The target is an AMP-binding enzyme from Campylobacter upsaliensis, possibly a single domain of it.

Target sequence: ELGEIEAVLNSHEKIKNSACIFKDDKLIAFYESEEELDLKGFCKQKLPPYMIASSFVRVEKFTLNANGKIDRKILSERA

Starting antibody Fv, numbered sequentially along each chain: VH: EVQLLESGGGLVQPGGSLRLSCAASGFTFSDYAMAWVRQAPGKGLEWVSLLSKKSILKYYADSVKGRFTISRDNSKNTLFLQMNRLRVEDTAVYFCVRQNEELGGTFDLWGRGTLVTVSS VL: DIQMTQSPSTLSASVGDRVTMTCRASQTVDNYLAWYQQKPGKAPKLLIYQASTLHSGIPSRFSGSGSGTEFTLTISSLQPDDVATYYCQQYDDLFTFGLGTKVEIK

This is the structural model for those sequences.
């Protein structure tokens, strides 16, 4: 399900990569982009309201874990 | 014949626990987020909880947080609501509902409801 | 937390009358607004979603309008079968129902 949200975000021409975290009953979307984007409306056109992140946080570059994947533990601490 | 059938309601004392079940049939249960909505006798509708298709996203009304737990078993087409530390104000008919993404996220399918009475 | 205010609480009208009821949100919900009909002892039934879209199988005398914070449900010609309580519901930020409008025939 987080992957479904990430797939929608990744379909945006200005997003290089994305990762969503669900923590403390809140959905937070991190996105890798060169600029700040207004993504709520974009996501609302493709996803039901309960899948719309309560906040969108831009990162310049994701930190990767030992397996070369986005380090979701670091993102969860930052949320 | 698309339907939802709740069970597990009954009379319980304050502080007690109860587990509700909702059996789904006639549609692909695992394709839908599911929710619980309740209605106190003679009162309006109150959303209680929503659970996403794979149980990753779980949302609760503030009035039930920490006391109720929503869950599902997709292999058995069943939604559950575990209700702990019940209060008199939890007395209501509890409806199982389906959230439909094609209708923008509304509740398009409702069960008949099961009555929970919390009384000393 | 988005509060939904419905008015009137009770509405009495004659068969054939045009009936209008309103729903107001405490903040914008865009068009994420649904209307439900509930008869005593029954589960609610979806009438309108996305503020104005008629759900399949619902009679065309029902219509919805509005966006943002102010919404209206209209029954163009009230029928005996329409005696019920009507609830609005926002689904933009989780879910909140109004307290309902009870429709009666004089």
């Amino acid at each position: 399900e987080l992957g479904e949200i990430e797939a929608v975000l990744n379909s945006h021409e200005k997003i290089k990569n994305s990762a969503c975290i669900f923590k403390d009953d809140k959905l937070i979307a991190f996105y890798e982009s060169e600029e700040e984007l207004d993504l709520k409306g974009f996501c609302k056109q493709k996803l039901p309201p309960y899948m719309i992140a309560s906040s969108f946080v831009r990162v310049e570059k994701f930190t990767l874990n030992a397996n070369g994947k986005i380090d979701r533990k670091i993102l969860s601490e930052r949320a | 014949e698309v339907q939802l059938l709740e069970s597990g309601g009954g009379l319980v004392q304050p502080g007690g626990s109860l587990r509700l079940s909702c059996a789904a049939s006639g549609f692909t249960f695992s394709d839908y987020a599911m929710a619980w909505v309740r209605q106190a006798p003679g009162k309006g509708l109150e959303w209680v909880s929503l659970l996403s298709k794979k149980s990753i996203l779980k949302y609760y009304a503030d009035s039930v947080k920490g006391r109720f737990t929503i869950s599902r078993d997709n292999s058995k087409n069943t939604l559950f609501l575990q209700m702990n530390r019940l209060r008199v104000e939890d007395t209501a008919v509890y409806f199982c509902v389906r959230q439909n993404e094609e209708l923008g996220g509304t509740f398009d399918l409702w069960g008949r409801g099961t009555l929970v009475t919390v009384s000393s | 937390d988005i509060q939904m205010t419905q008015s009137p609480s009770t509405l009495s009208a004659s068969v054939g009358d045009r009936v209008t009821m309103t729903c107001r949100a405490s903040q914008t919900v865009d068009n994420y607004l649904a209307w439900y009909q509930q008869k005593p002892g029954k589960a609610p039934k979806l009438l309108i979603y996305q503020a104005s879209t008629l759900h399949s199988g619902i009679p065309s005398r029902f219509s919805g309008s509005g966006s943002g914070t102010e919404f209206t449900l209209t029954i163009s010609s009230l029928q005996p079968d329409d005696v019920a309580t009507y609830y609005c519901q926002q689904y933009d930020d989780l879910f909140t129902f109004g307290l309902g409008t009870k429709v009666e025939i004089k």

All structures and binding outcomes here were predicted by computation, and none was measured in an assay.

## Step 1: Heavy 33, 56 and 57

The starting design, the first reference, received heavy A33G+I56V+L57M. A33 in CDR-H1 had rested against target Y50; in CDR-H2, I56 had touched target E1 and L2, and L57 target F22 and Y50. Predicted affinity worsened, and the mutations were dropped.

V56 kept its contacts and M57 reached target E1, L2, F22 and L27, but G33 and M57 no longer packed against target Y50, nor did heavy S52 and Y59. Uncovering that ring probably contributed.

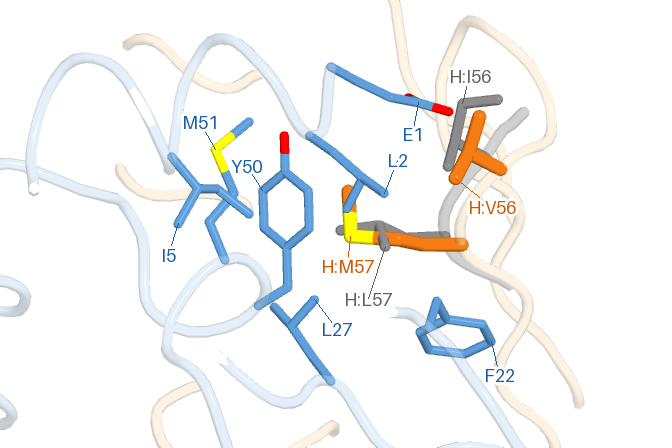
Heavy L57M+I56V near target L2, F22 and Y50, with old side chains gray, new ones orange and target residues blue. These views use one predicted model apiece and draw its polar contacts as dashes; the discussion ignores those that don't recur across predictions.

## Step 2: Heavy 57 and 59, light 91

Next came heavy L57M+Y59S with light Y91A. L57 and Y59 in CDR-H2 had both packed against target F22 and Y50, while Y91 in CDR-L3 grazed target P49. Computed affinity fell far below that of the reference, which was retained.

No reliable binding pose emerged. Removing two aromatic rings may have left too little nonpolar surface.

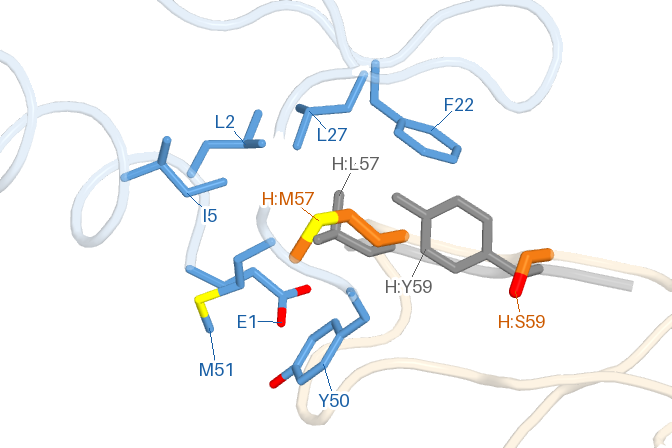
Heavy L57M+Y59S near target F22, L27 and Y50.

## Step 3: Light 91

Light Y91G alone removed the side chain that brushed target P49. In this variant, predicted recognition was poorer than in the reference, so Y91 stayed.

G91 remained at the fringe of target P49, and the contacts did not explain the loss. The tyrosine may have supported the surrounding loops.

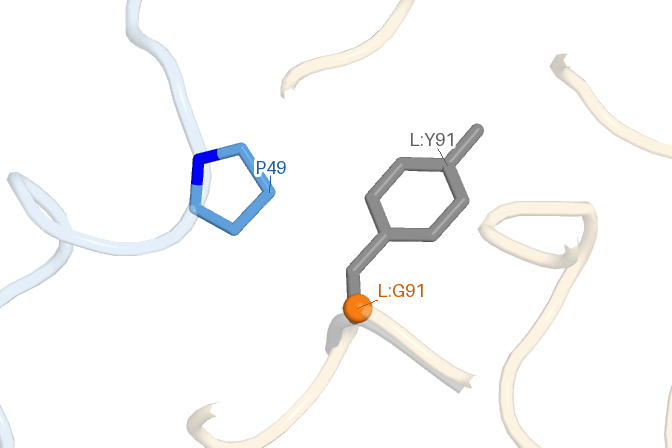
Light Y91G beside target P49.

## Step 4: Heavy 54, 59 and 101

Heavy K54E+Y59L+E101M altered K54 (CDR-H2), which met target E1; Y59, which lay against target F22 and Y50; and E101 (CDR-H3), which touched target P48 near target E4. Introducing these mutations sharply lowered predicted affinity, and they were discarded.

The complex could not be modelled confidently. Loss of the Y59 ring, shared with step 2, was one possible cause.

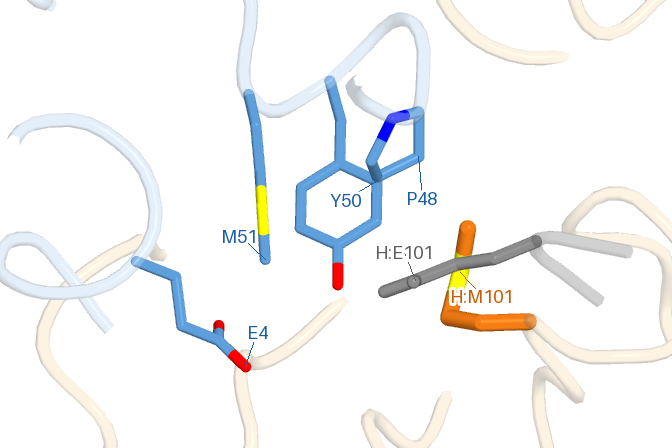
Heavy E101M near target E4, P48 and Y50.

## Step 5: Heavy 55, light 91 and 92

Heavy S55R was combined with light Y91E+D92V. S55 (CDR-H2) had only skimmed target E1, and Y91 target P49, whereas D92 (CDR-L3) formed a salt bridge with target K44. The combination made predicted binding much weaker and was set aside.

Its pose was uncertain. Valine could not pair with the lysine's charge, although the other mutations may also have mattered.

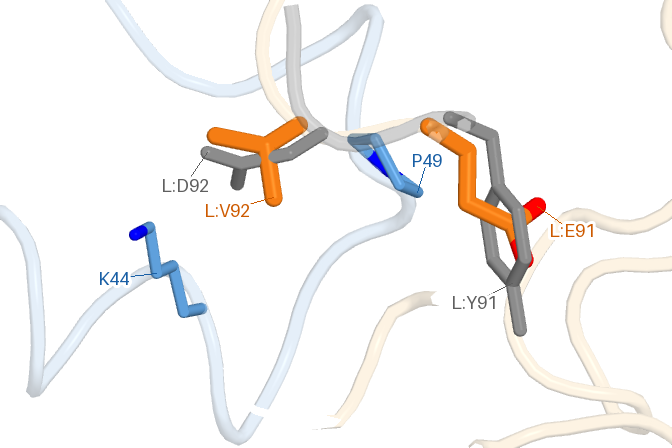
Light D92V+Y91E near target K44 and P49.

## Step 6: Heavy 52, 54 and 99

Heavy S52H+K54H+Q99L changed S52 (CDR-H2) and K54, both hydrogen-bonded to target E1, and Q99 (CDR-H3), which, like S52, packed against target Y50. Predicted affinity improved, and this variant became the reference.

H52 hydrogen-bonded to target E4 and Y50 and packed against target Y50 and M51, while H54 made no lasting contact. L99 offered target Y50 a nonpolar surface, plausibly better suited to its ring than an amide. The individual contributions could not be separated.

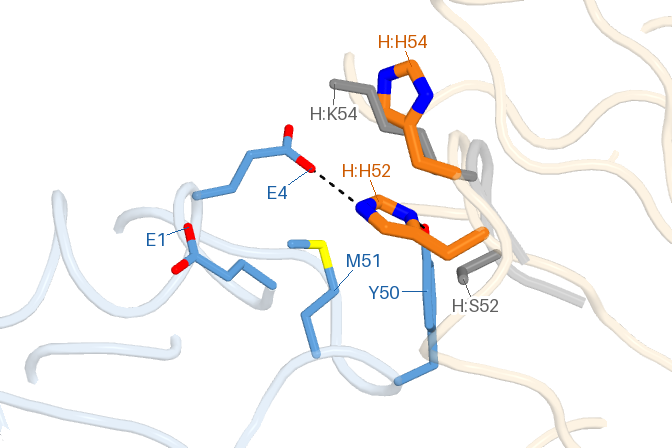
Heavy S52H+K54H near target E1, E4, Y50 and M51.

## Step 7: Light 32

Light Y32I replaced the CDR-L1 tyrosine lying against target P49. Computed affinity diminished greatly versus the reference, and Y32 was kept.

I32 still touched target P49. Aromatic faces stack well on proline rings, an interaction that a branched aliphatic side chain probably could not reproduce.

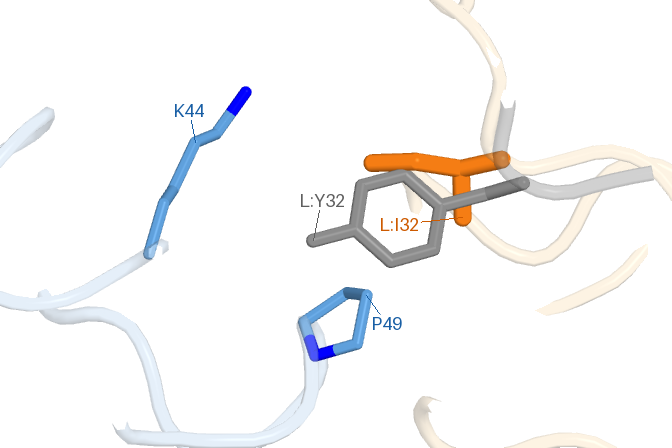
Light Y32I near target K44 and P49.

## Step 8: Heavy 53 and 57, light 32

Heavy K53R+L57Q was paired with light Y32S. K53 (CDR-H2) had formed a salt bridge with target E4, L57 had covered target F22, L27 and Y50, and Y32 had met target P49. Predicted recognition was far poorer than in the reference, which stood.

No dependable pose was found. Arginine preserved the charge, so the polar replacements at two nonpolar contacts seemed likelier causes.

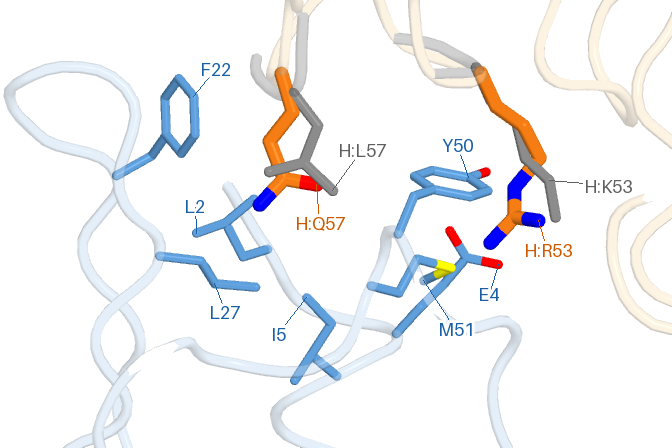
Heavy L57Q+K53R, laid onto the earlier design's pose, near target E4, F22, L27 and Y50.

## Step 9: Light 32

Light Y32L placed leucine where tyrosine had packed against target P49. Introducing it lowered predicted affinity substantially, and it was not retained.

L32 still reached target P49; heavy Y59 regained packing against target Y50, while heavy H52 lost its hydrogen bond to that residue. With step 7, this suggested that hydrophobicity alone could not replace the tyrosine.

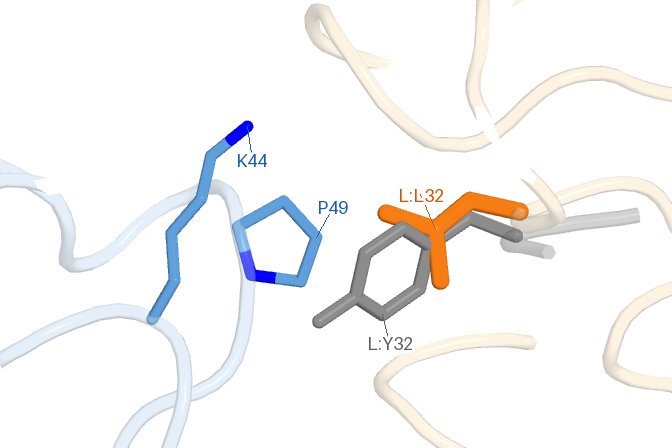
Light Y32L near target K44 and P49.

## Step 10: Heavy 52 and 104, light 91

Heavy H52W+G104I was tested with light Y91F. H52 had engaged target E4, Y50 and M51; G104 (CDR-H3) had grazed target P48 and P49, and Y91 target P49. These mutations made computed binding much weaker, leaving the reference unchanged.

The model gave no trustworthy pose. Added bulk at heavy 52 or 104 may have crowded the target's loop from P48 to M51.

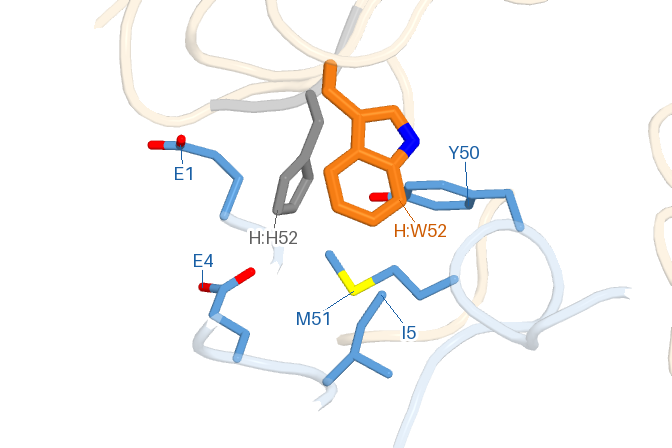
Heavy H52W near target E4, Y50 and M51.

## Step 11: Heavy 53, light 30 and 32

Heavy K53R accompanied light D30Q+Y32G. K53 and D30 (CDR-L1) had formed salt bridges with target E4 and K44, respectively, and Y32 had rested on target P49. Predicted affinity worsened severely, and the variant was abandoned.

Its placement on the target was unresolved. Losing Y32 might have sufficed, and neutralizing D30 could have added to the cost.

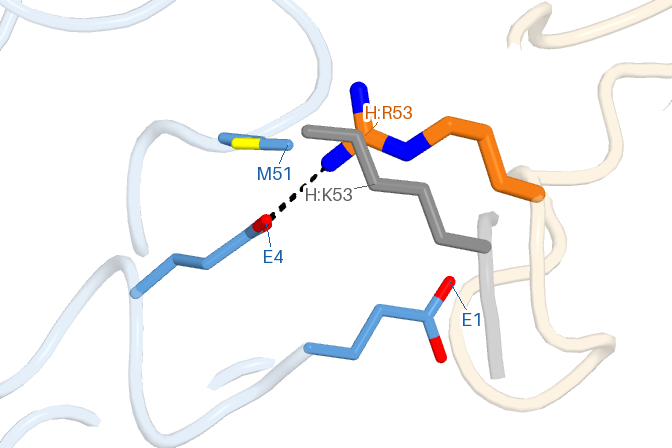
Heavy K53R near target E1, E4 and M51.

## Step 12: Heavy 53 and 104, light 92

Heavy K53Y+G104H was joined by light D92W. K53 had paired with target E4 and D92 with target K44, while G104 bordered target P48 and P49. Computed affinity dropped far below that of the reference, so none was kept.

No convincing pose resulted. Bulky rings had replaced two charged partners and a glycine, probably harming both charge pairing and fit.

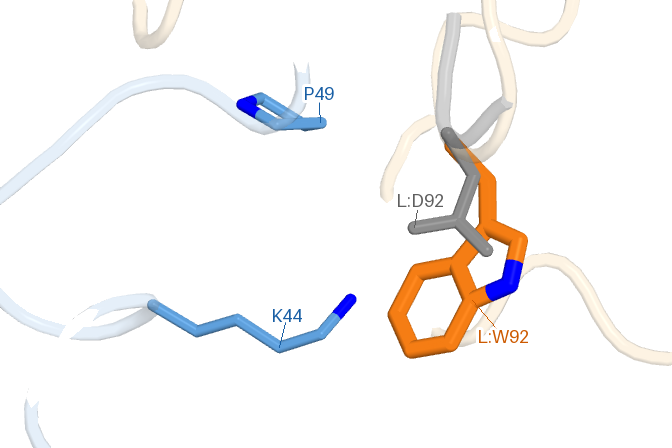
Light D92W near target K44 and P49.

## Step 13: Heavy 101

Heavy E101N changed the glutamate that packed against target P48 close to the like charge of target E4. Predicted recognition improved over the reference, and the variant took its place.

N101 preserved the contact with target P48, although heavy Y59 lost a hydrogen bond to the backbone of target Y50. The neutral amide most likely helped by relieving repulsion from target E4.

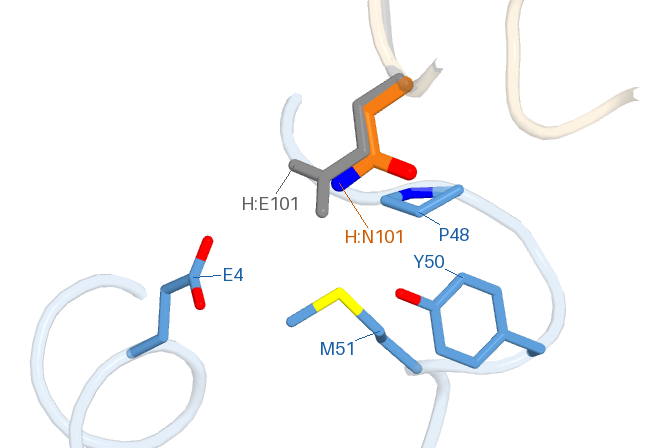
Heavy E101N near target E4 and P48.

## Step 14: Heavy 52 and 54, light 30

Heavy H52S+H54D was combined with light D30E. H52 had contacted target E4, Y50 and M51, H54 by now touched target E1, and D30 paired with target K44. Introducing the three raised predicted affinity, establishing a new reference.

The restored S52 packed against target E1, D54 hydrogen-bonded to that residue's backbone, and E30 maintained the salt bridge. Heavy A33 gained packing against target Y50. Aspartate accepts hydrogen bonds from backbone NH groups readily, which may have helped, but no mutation was isolated.

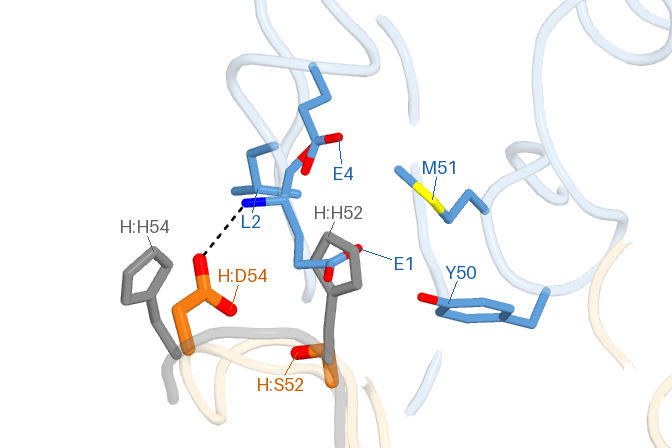
Heavy H52S+H54D near target E1, E4 and Y50.

## Step 15: Heavy 50, 56 and 59

Heavy L50V+I56V+Y59H altered CDR-H2 residues that packed against target Y50, L2 and F22, respectively. The set made predicted binding much weaker and was rejected.

V56 and H59 kept their partners, but V50 lost target Y50, as did heavy L57, which now met target L2 and L27. As in step 1, poorer enclosure of the target tyrosine was a plausible cause.

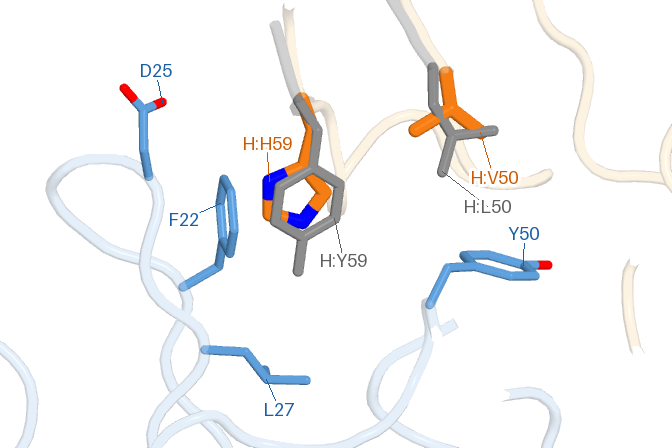
Heavy Y59H+L50V near target F22, D25, L27 and Y50.

## Step 16: Heavy 54 and 101, light 30

Heavy D54H+N101W was tested with light E30W. D54 had bonded to the backbone of target E1, N101 had touched target P48, and E30 had paired with target K44. Predicted affinity worsened greatly, and the reference stood.

H54 still contacted target E1, heavy S52 and I56 gained hydrogen bonds to it, and W101 met target P48. W30, however, only brushed target K44. The missing salt bridge or the tryptophans' bulk probably outweighed the new bonds.

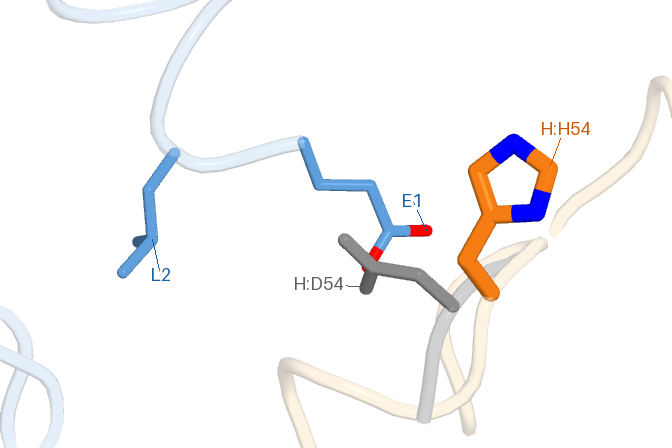
Heavy D54H near target E1 and L2.

## Step 17: Heavy 50, 52 and 59

Heavy L50I+S52R+Y59F replaced residues lying against target Y50, E1 and F22, respectively. Computed affinity diminished sharply versus the reference, and the mutations were not adopted.

I50 and F59 kept their partners, while R52 formed a salt bridge with target E4 and packed against target Y50 and M51. These contacts did not account for the decline, though arginine, like tryptophan earlier, may have been too large at heavy 52.

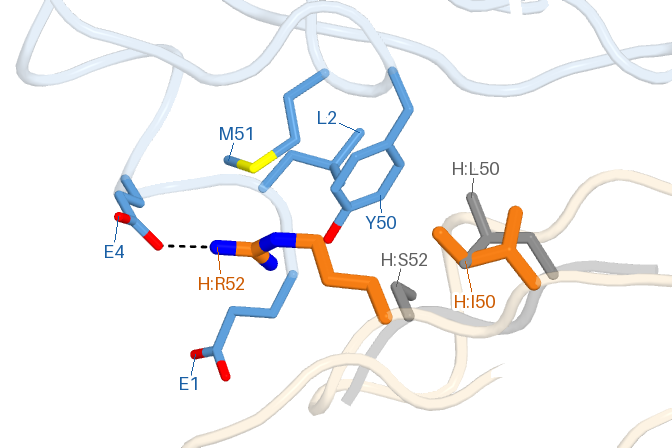
Heavy S52R+L50I near target E1, E4, Y50 and M51.

## What the predictions favored

The best design came from step 14 and carried heavy K54D+Q99L+E101N and light D30E. Its interface was modelled confidently, and it was predicted to bind far better than the starting design.

Final sequence: VH: EVQLLESGGGLVQPGGSLRLSCAASGFTFSDYAMAWVRQAPGKGLEWVSLLSKDSILKYYADSVKGRFTISRDNSKNTLFLQMNRLRVEDTAVYFCVRLNNELGGTFDLWGRGTLVTVSS VL: DIQMTQSPSTLSASVGDRVTMTCRASQTVENYLAWYQQKPGKAPKLLIYQASTLHSGIPSRFSGSGSGTEFTLTISSLQPDDVATYYCQQYDDLFTFGLGTKVEIK

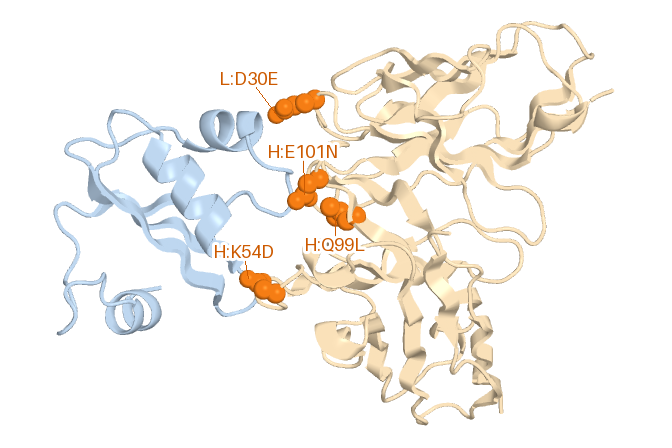
The final complex, with the target pale blue, the binder pale orange and side chains differing from the start as orange spheres.

The predictions favored nonpolar enclosure of target Y50 by heavy A33, L50, L57 and L99, with heavy I56 against target L2 and heavy L57 and Y59 against target F22. Target P49 was best served by tyrosine at light 32. Around the acidic target E1 and E4, the preferred arrangement was a small serine at heavy 52, lysine at 53 for the salt bridge, a backbone-binding aspartate at 54 and neutral asparagine at 101. Target K44 was matched by acids at light 30 and 92.

Single mutations argued against aliphatic residues at light 32, glycine at light 91 and glutamate at heavy 101. Combined mutations suggested, less directly, that a binder should avoid uncovering target Y50, replacing heavy Y59, removing salt bridges or adding bulk at heavy 104.